Engineer: The target is a treble clef zinc finger domain-containing protein from Bacillota: MASQFPQLAAQWHPDKNGALRPENVSPNSNRKVWWLCPLGHAWKATVTSRSREGAGCPFCAGRKVWPGFNDLETVEPKVAAQWHPTLNGQLTPRMVTAGSRRKVWWQCPEGHVWKAVVYSRAGKRKCGCPVCAGRISEARMKAYRHMVGEQQGKTER

The starting minibinder is: GEEEYEDYVEFSEEFLRELIEEGRELVRLLAENSGDEAKREKLYVLFIEKMMDFEGVREYASEEKPEIVYELAEVFDELERRVESWIRENQ

Backbone model:
Amino acid sequence: MASQFPQLAAQWHPDKNGALRPENVSPNSNRKVWWLCPLGHAWKATVTSRSREGAGCPFCAGRKVWPGFNDLETVEPKVAAQWHPTLNGQLTPRMVTAGSRRKVWWQCPEGHVWKAVVYSRAGKRKCGCPVCAGRISEARMKAYRHMVGEQQGKTER
Amino acid sequence: GEEEYEDYVEFSEEFLRELIEEGRELVRLLAENSGDEAKREKLYVLFIEKMMDFEGVREYASEEKPEIVYELAEVFDELERRVESWIRENQ
Repeated sequence: MASQFPQLAAQWHPDKNGALRPENVSPNSNRKVWWLCPLGHAWKATVTSRSREGAGCPFCAGRKVWPGFNDLETVEPKVAAQWHPTLNGQLTPRMVTAGSRRKVWWQCPEGHVWKAVVYSRAGKRKCGCPVCAGRISEARMKAYRHMVGEQQGKTER
Repeated sequence: GEEEYEDYVEFSEEFLRELIEEGRELVRLLAENSGDEAKREKLYVLFIEKMMDFEGVREYASEEKPEIVYELAEVFDELERRVESWIRENQ
């Protein structure tokens, strides 16, 4: 691996692979090993995923959350401040990226509560509260919240 | 574990086309259920949720796949017109 892919060998984690070295591993190996990107992110991936598939650091690519680096609270603190304080259970803004497809509960400064996908809030357009934006009336928002709140645990299908 | 939540922003043509189809289906459902206020309100909630999904998609996808995003915009403009018409008729 090291002679054929010197740039990948430079990203071999110095401390987490034990005796396993890039000089002693085939570039086609399915072994999961520890990598360290230039920004200091560590992750496990197969050697072949790096050498043959060209897979890079998942945290730099935004495919996995790293709390304190690419999480919503770190990268969009004003959006994260509107995370509903109690309706999201154990899920917090530090557990998702700005591009997350997770639907969560939000609360705007006017007190309106709605459920929306994280990436719709954290994108460049930053879609906000639908009531404040005039997209839905107060009465319809109350009906929306009542309906989706009753389905929070399970959905009838 | 938890630090390995799979969060990503990736708007494949397949994903965008699914969102278009969902929008078109919602247009049909609103028209077919115009006399059923409870079902129309459920469909309106879905419309709001899809509008927010679309705005997020438009932000990220406009430079990469502008023709599909334009088609999405047309579908969601039609949805918005139907919802506005329904609101006026029930005022």

Analyst: All structures and binding changes here are computed by a model, not measured.

Engineer: The first mutant takes the binder's Glu6 and Asp7 to Tyr, and Asp53 to Leu. What did they touch?

Analyst: Asp7 hydrogen-bonded to the target's Arg63, Thr97 and Ser100; the others made glancing contacts. The mutant ranks worse, with no reliable pose. Losing Asp7's bonds may contribute.

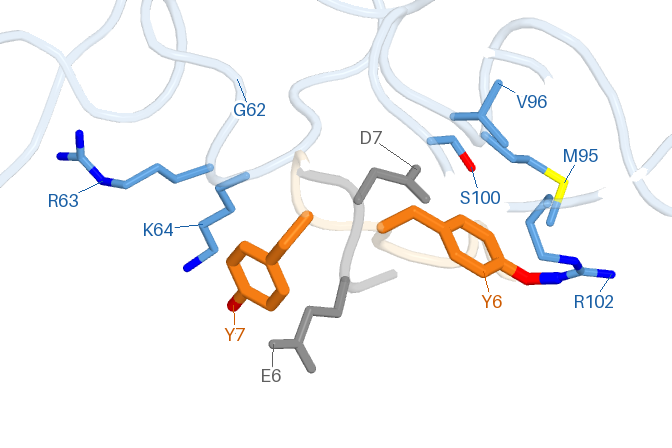
Asp7 to Tyr and Glu6 to Tyr near the target's Arg63 and Ser100, with old side chains gray, new ones orange and target residues blue. Here and below, any dashes link polar atoms that lie close in one sampled model; the text goes by what most predictions agree on, which may be fewer bonds.

Engineer: What about Phe76 to Tyr, Glu80 to Asp and Ile87 to Tyr?

Analyst: These helix 3 positions had no lasting target contact. Computed binding goes up, and all three carry forward. The pose shifts, and Asp80 forms a salt bridge and backbone hydrogen bond with the target's Arg140, a plausible source of the gain.

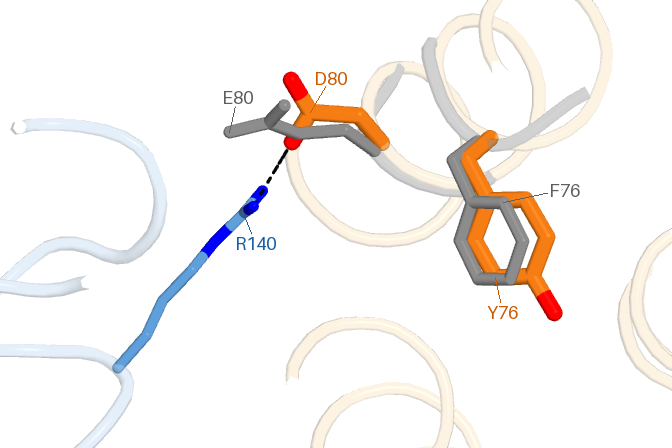
Glu80 to Asp and Phe76 to Tyr, with the target's Arg140.

Engineer: On that design, Tyr5 to Gln, Ile48 to Val, Gly56 to Met and Glu63 to Asp?

Analyst: Ile48 lay against the target's Arg140 and Tyr144, Glu63 paired with its Arg125, and the others only grazed it. The ranking holds level, so none is kept. Val48 and Asp63 retain those partners, suggesting shorter side chains suffice.

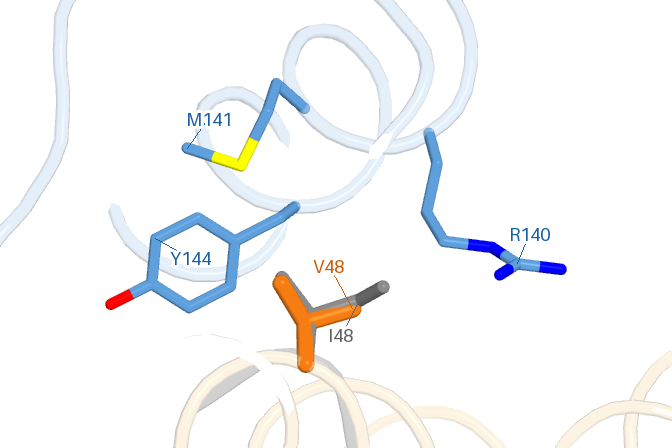
Ile48 to Val beside the target's Arg140, Met141 and Tyr144.

Engineer: Val9 to Gln with Glu55 to Leu?

Analyst: Val9, in the opening loop, rested on the target's Arg101 and Tyr119; Glu55, in helix 2, salt-bridged its Arg135. The pair is predicted to bind worse. Polar Gln9 reaches only the target's Gly99, and Leu55 touches Arg135 without a charge to offer. Either loss could matter.

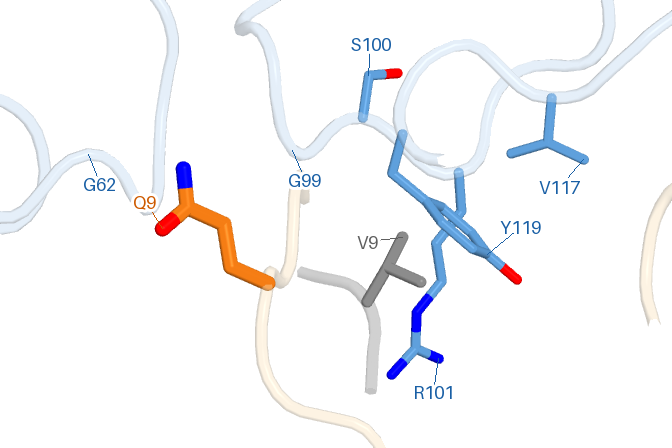
Val9 to Gln near the target's Gly99, Arg101 and Tyr119.

Engineer: Glu4 to Gln and Met51 to Tyr?

Analyst: Glu4 had no stable partner, while Met51 sat against the target's Ile136. Computed binding goes down. The pose moves and Tyr51 meets the target's Arg135 instead, so the ring may fit less well than flexible methionine.

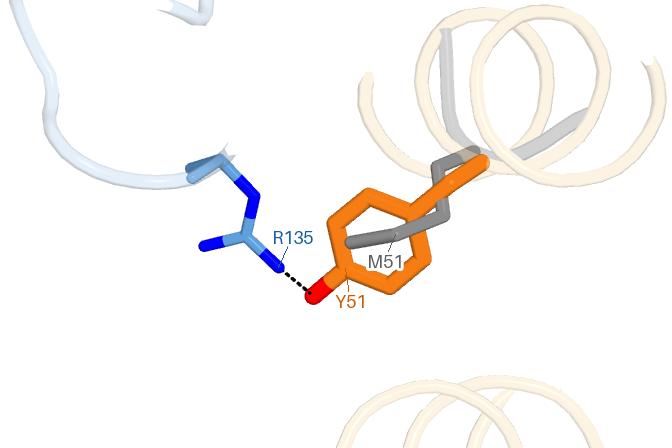
Met51 to Tyr beside the target's Arg135.

Engineer: Lys42 to Ile, Asp53 to Tyr and Asp80 to Glu?

Analyst: Lys42 brushed the target's Gln151, and Asp53 and Asp80 salt-bridged its Lys103 and Arg140. This mutant is far less likely to bind, by the model. No dependable pose emerges, perhaps because both charge pairs are disturbed.

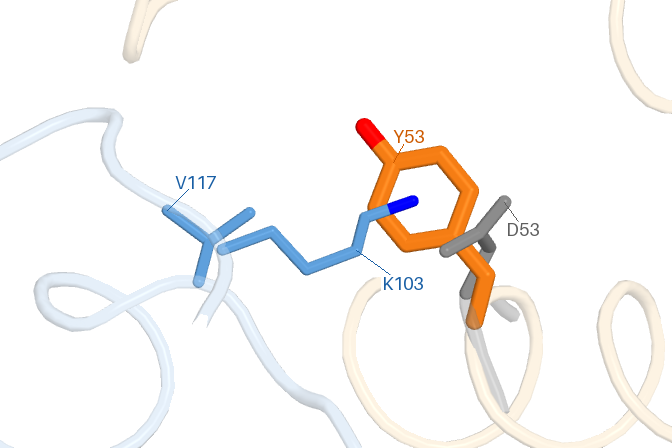
Asp53 to Tyr near the target's Lys103 and Val117.

Engineer: Glu41 to Arg, Phe47 to Ile, Ile48 to Met and Val83 to Ser?

Analyst: Glu41 touched the target's Met147 and Ile48 its Arg140 and Tyr144; the other two skimmed Arg140. The mutant ranks far better and becomes the best design so far. Arg41 adds a salt bridge to the target's Glu150, Ser83 hydrogen-bonds to Arg140, and Met48 keeps the packing. More of helix 3 also meets the target, which probably helps, though no single mutation can be credited.

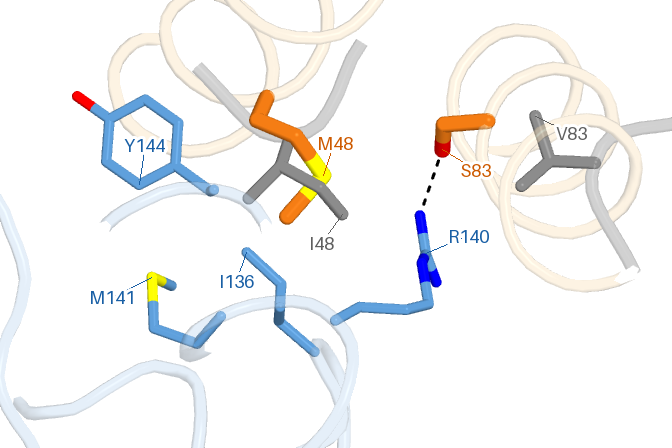
Ile48 to Met and Val83 to Ser around the target's Arg140 and Tyr144.

Engineer: Glu3 to Ala, Asp7 to Glu and Gly56 to Ala?

Analyst: All three touched the target only lightly. The combination is predicted to impair binding. Ala3 and Glu7 lose contact, and Ala56 still grazes the target's Ser120 and Cys127. Such small changes leave the drop unexplained.

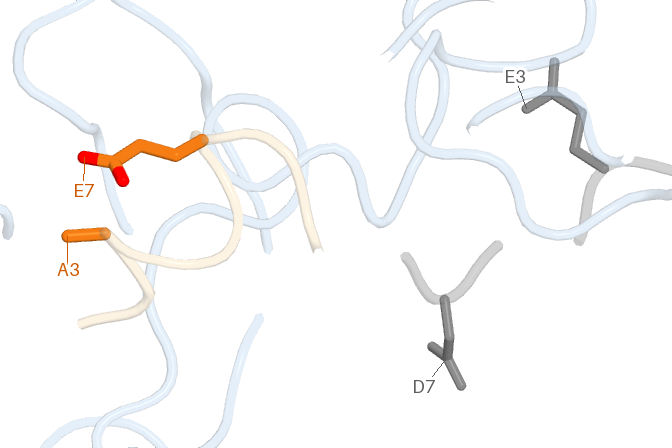
Asp7 to Glu and Glu3 to Ala, with no target residue close enough to draw.

Engineer: Phe15 to Glu and Lys42 to Glu?

Analyst: Phe15, in helix 1, just reached the target's Tyr119, and Lys42 its Gln151. The mutant is predicted to bind better, and both mutations stay. Glu15 salt-bridges the target's Arg101, while Glu42 has no lasting partner. Added negative charge likely suits this basic surface.

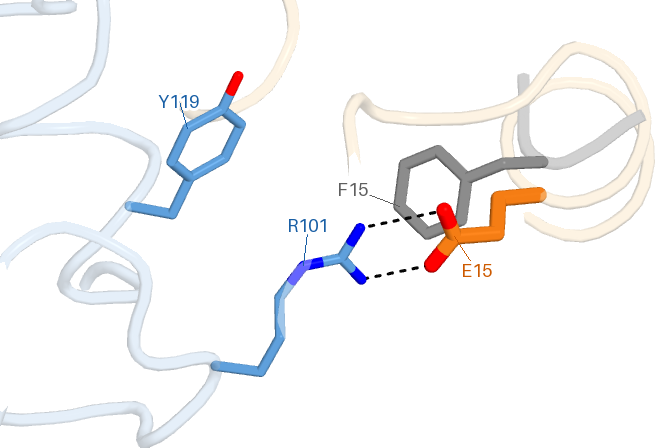
Phe15 to Glu near the target's Arg101 and Tyr119.

Engineer: Asp53 to Tyr, Tyr60 to Asp and Asp80 to Gln?

Analyst: The aspartates paired with the target's Lys103 and Arg140. Tyr60 nestled into its loop region from Tyr119 to Cys127, making several hydrogen bonds to the backbone. Computed binding goes down sharply. Both salt bridges vanish and little Asp60 touches only Tyr119, so the damage may be shared.

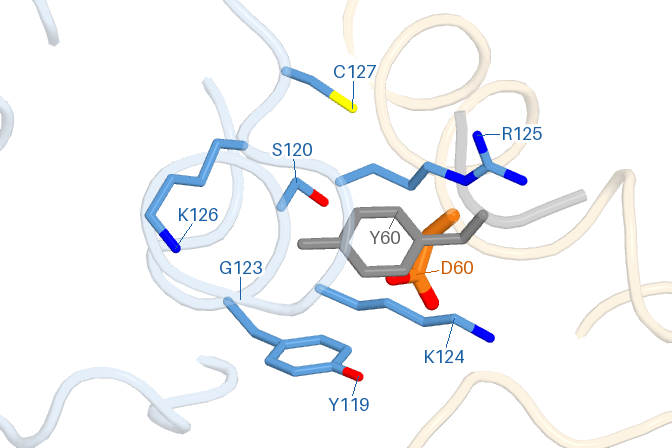
Tyr60 to Asp beside the target's Tyr119, Ser120 and Gly123 to Cys127.

Engineer: Met52 to Lys and Glu59 to Ile?

Analyst: Met52 lay among the target's Trp114, Lys115, Met141 and Tyr144, and Glu59 against its Arg125 and Cys127. The mutant ranks far worse, and the model finds no convincing pose. Burying a charge in Met52's largely hydrophobic site is a likely cause.

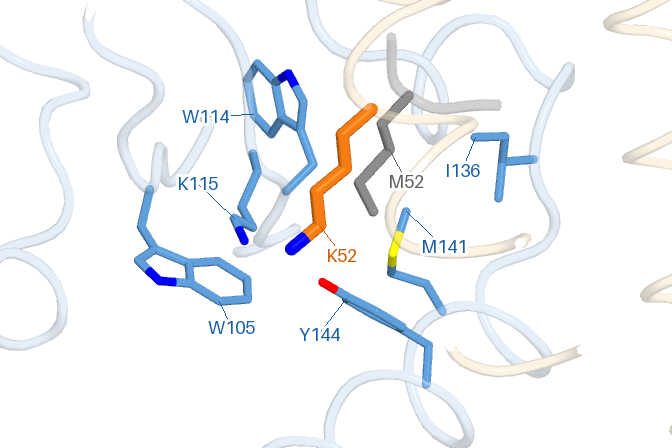
Met52 to Lys among the target's Trp114, Met141 and Tyr144.

Engineer: Glu55 to Leu with Glu59 to Pro?

Analyst: Glu55 paired with the target's Arg135, and Glu59 leaned on its Arg125 and Cys127. Computed binding is essentially unchanged, so neither is adopted. Leu55 touches the target's Arg135 and Ile136, and Pro59 retains both neighbors. The salt bridge seems replaceable, which casts suspicion on Val9 to Gln earlier.

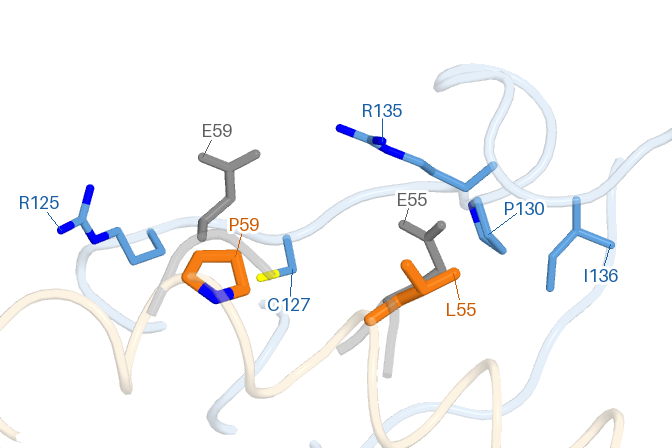
Glu55 to Leu and Glu59 to Pro near the target's Arg125, Cys127 and Arg135.

Engineer: Asp7 to Asn, Phe11 to Leu and Tyr44 to Phe?

Analyst: Asp7 was by now peripheral. Phe11 covered the target's Arg101, Tyr119 and Ser120, and Tyr44 hydrogen-bonded to its Arg140 backbone. The mutant is less likely to bind, by the model. Leu11 keeps only Tyr119, and Phe44 still packs but loses the hydrogen bond; either could be responsible.

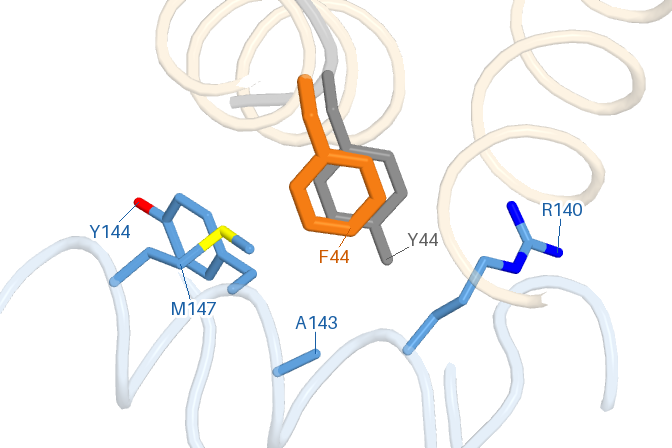
Tyr44 to Phe beside the target's Arg140, Tyr144 and Met147.

Engineer: Met52 to Asp with Glu55 to Leu?

Analyst: Met52 filled the site by the target's Trp114 and Tyr144, and Glu55 paired with its Arg135. The mutant is predicted to bind far worse. The pose shifts, leaving Asp52 by the target's Ala116 and Ser120. Since Leu55 was tolerated alongside Pro59, the charge at 52 is the stronger suspect.

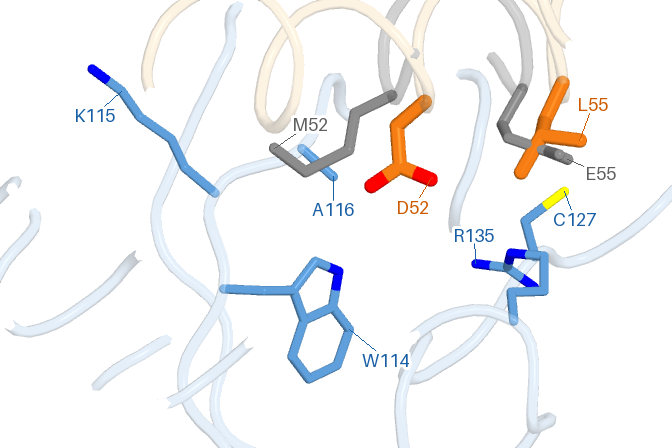
Met52 to Asp and Glu55 to Leu near the target's Trp114, Ala116 and Arg135.

Engineer: Glu6 to Lys and Tyr60 to Trp?

Analyst: Glu6 hydrogen-bonded to the target's Arg63 and Ser100, and Tyr60 to the backbone around its Gly123. The mutant ranks about the same and is set aside. Those bonds disappear, and Trp60 rests only on the target's Arg125. Aromatic bulk may compensate, but the contacts don't explain the tie.

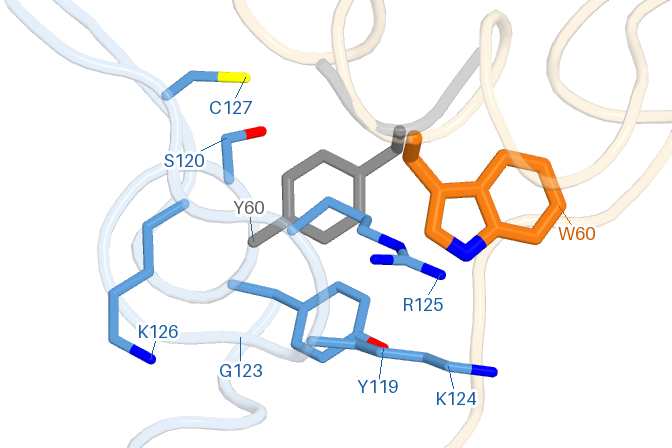
Tyr60 to Trp beside the target's Tyr119 and Arg125.

Engineer: Glu3 to Thr, Tyr5 to Trp, Arg41 to Ser and Glu59 to Trp?

Analyst: Glu3 grazed the target's Lys64, Tyr5 touched its Arg63, Arg41 paired with its Glu150, and Glu59 met its Arg125 and Cys127. Predicted binding holds steady, and none carries forward. Trp5 moves to the target's Ala98, Trp59 keeps both partners, and Ser41 drops the salt bridge, which therefore looks dispensable.

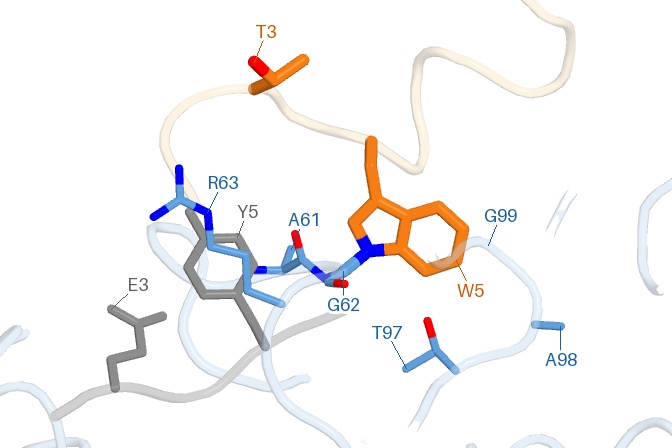
Tyr5 to Trp and Glu3 to Thr near the target's Arg63 and Ala98.

Engineer: Glu3 to Gln, Tyr8 to His, Glu15 to Asp and Met51 to Ala?

Analyst: Glu3 and Tyr8 made faint contacts, Glu15 paired with the target's Arg101, and Met51 pressed against its Ile136. The set is predicted to impair binding greatly. Asp15 preserves the salt bridge, but Ala51 hardly reaches Ile136, so lost hydrophobic packing may contribute.

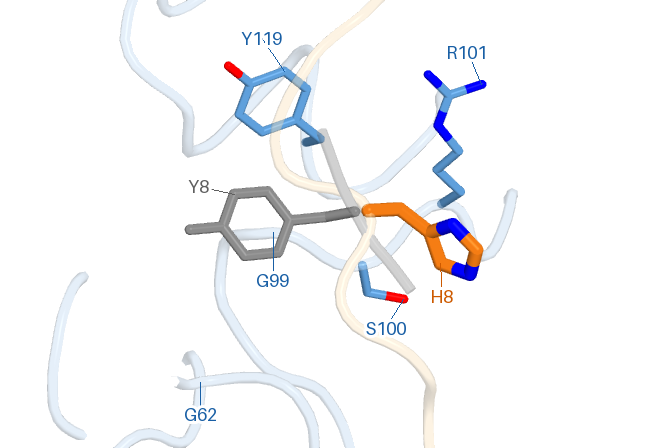
Tyr8 to His near the target's Gly99, Arg101 and Tyr119.

Engineer: Which design comes out best overall?

Analyst: The one completed by Phe15 to Glu and Lys42 to Glu: GEEEYEDYVEFSEEELRELIEEGRELVRLLAENSGDEAKRRELYVLIMEKMMDFEGVREYASEEKPEIVYELAEVYDELDRRSESWYRENQ

It also carries Glu41 to Arg, Phe47 to Ile, Ile48 to Met, Phe76 to Tyr, Glu80 to Asp, Val83 to Ser and Ile87 to Tyr. It ranks far better than the start, with a confidently predicted interface.

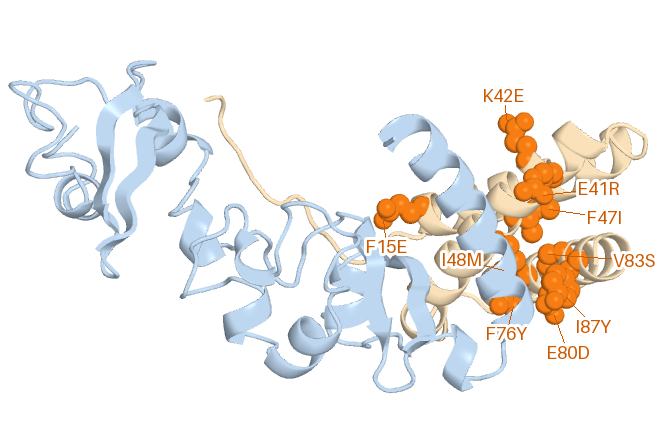
The final complex, with the target pale blue, the binder pale orange and side chains that differ from the start as orange spheres.

Engineer: What does this target want from a binder?

Analyst: The predictions favor a hydrophobic face on helix 2: Met52 against the target's Trp114, Met141 and Tyr144, Met51 against its Ile136, and an aliphatic side chain at 48. They favor aromatics at binder positions 11 and 60 and tyrosine at 44. Around these, acids at 15, 53 and 80 meet the target's Arg101, Lys103 and Arg140, with Ser83 also bonding to Arg140. Binder positions 5, 41 and 59 look permissive.

Although the mutations came in groups, the predictions argue against a charge at 52, a ring or a tiny side chain at 51, a small acid at 60, and hydrophobic replacements for Asp53.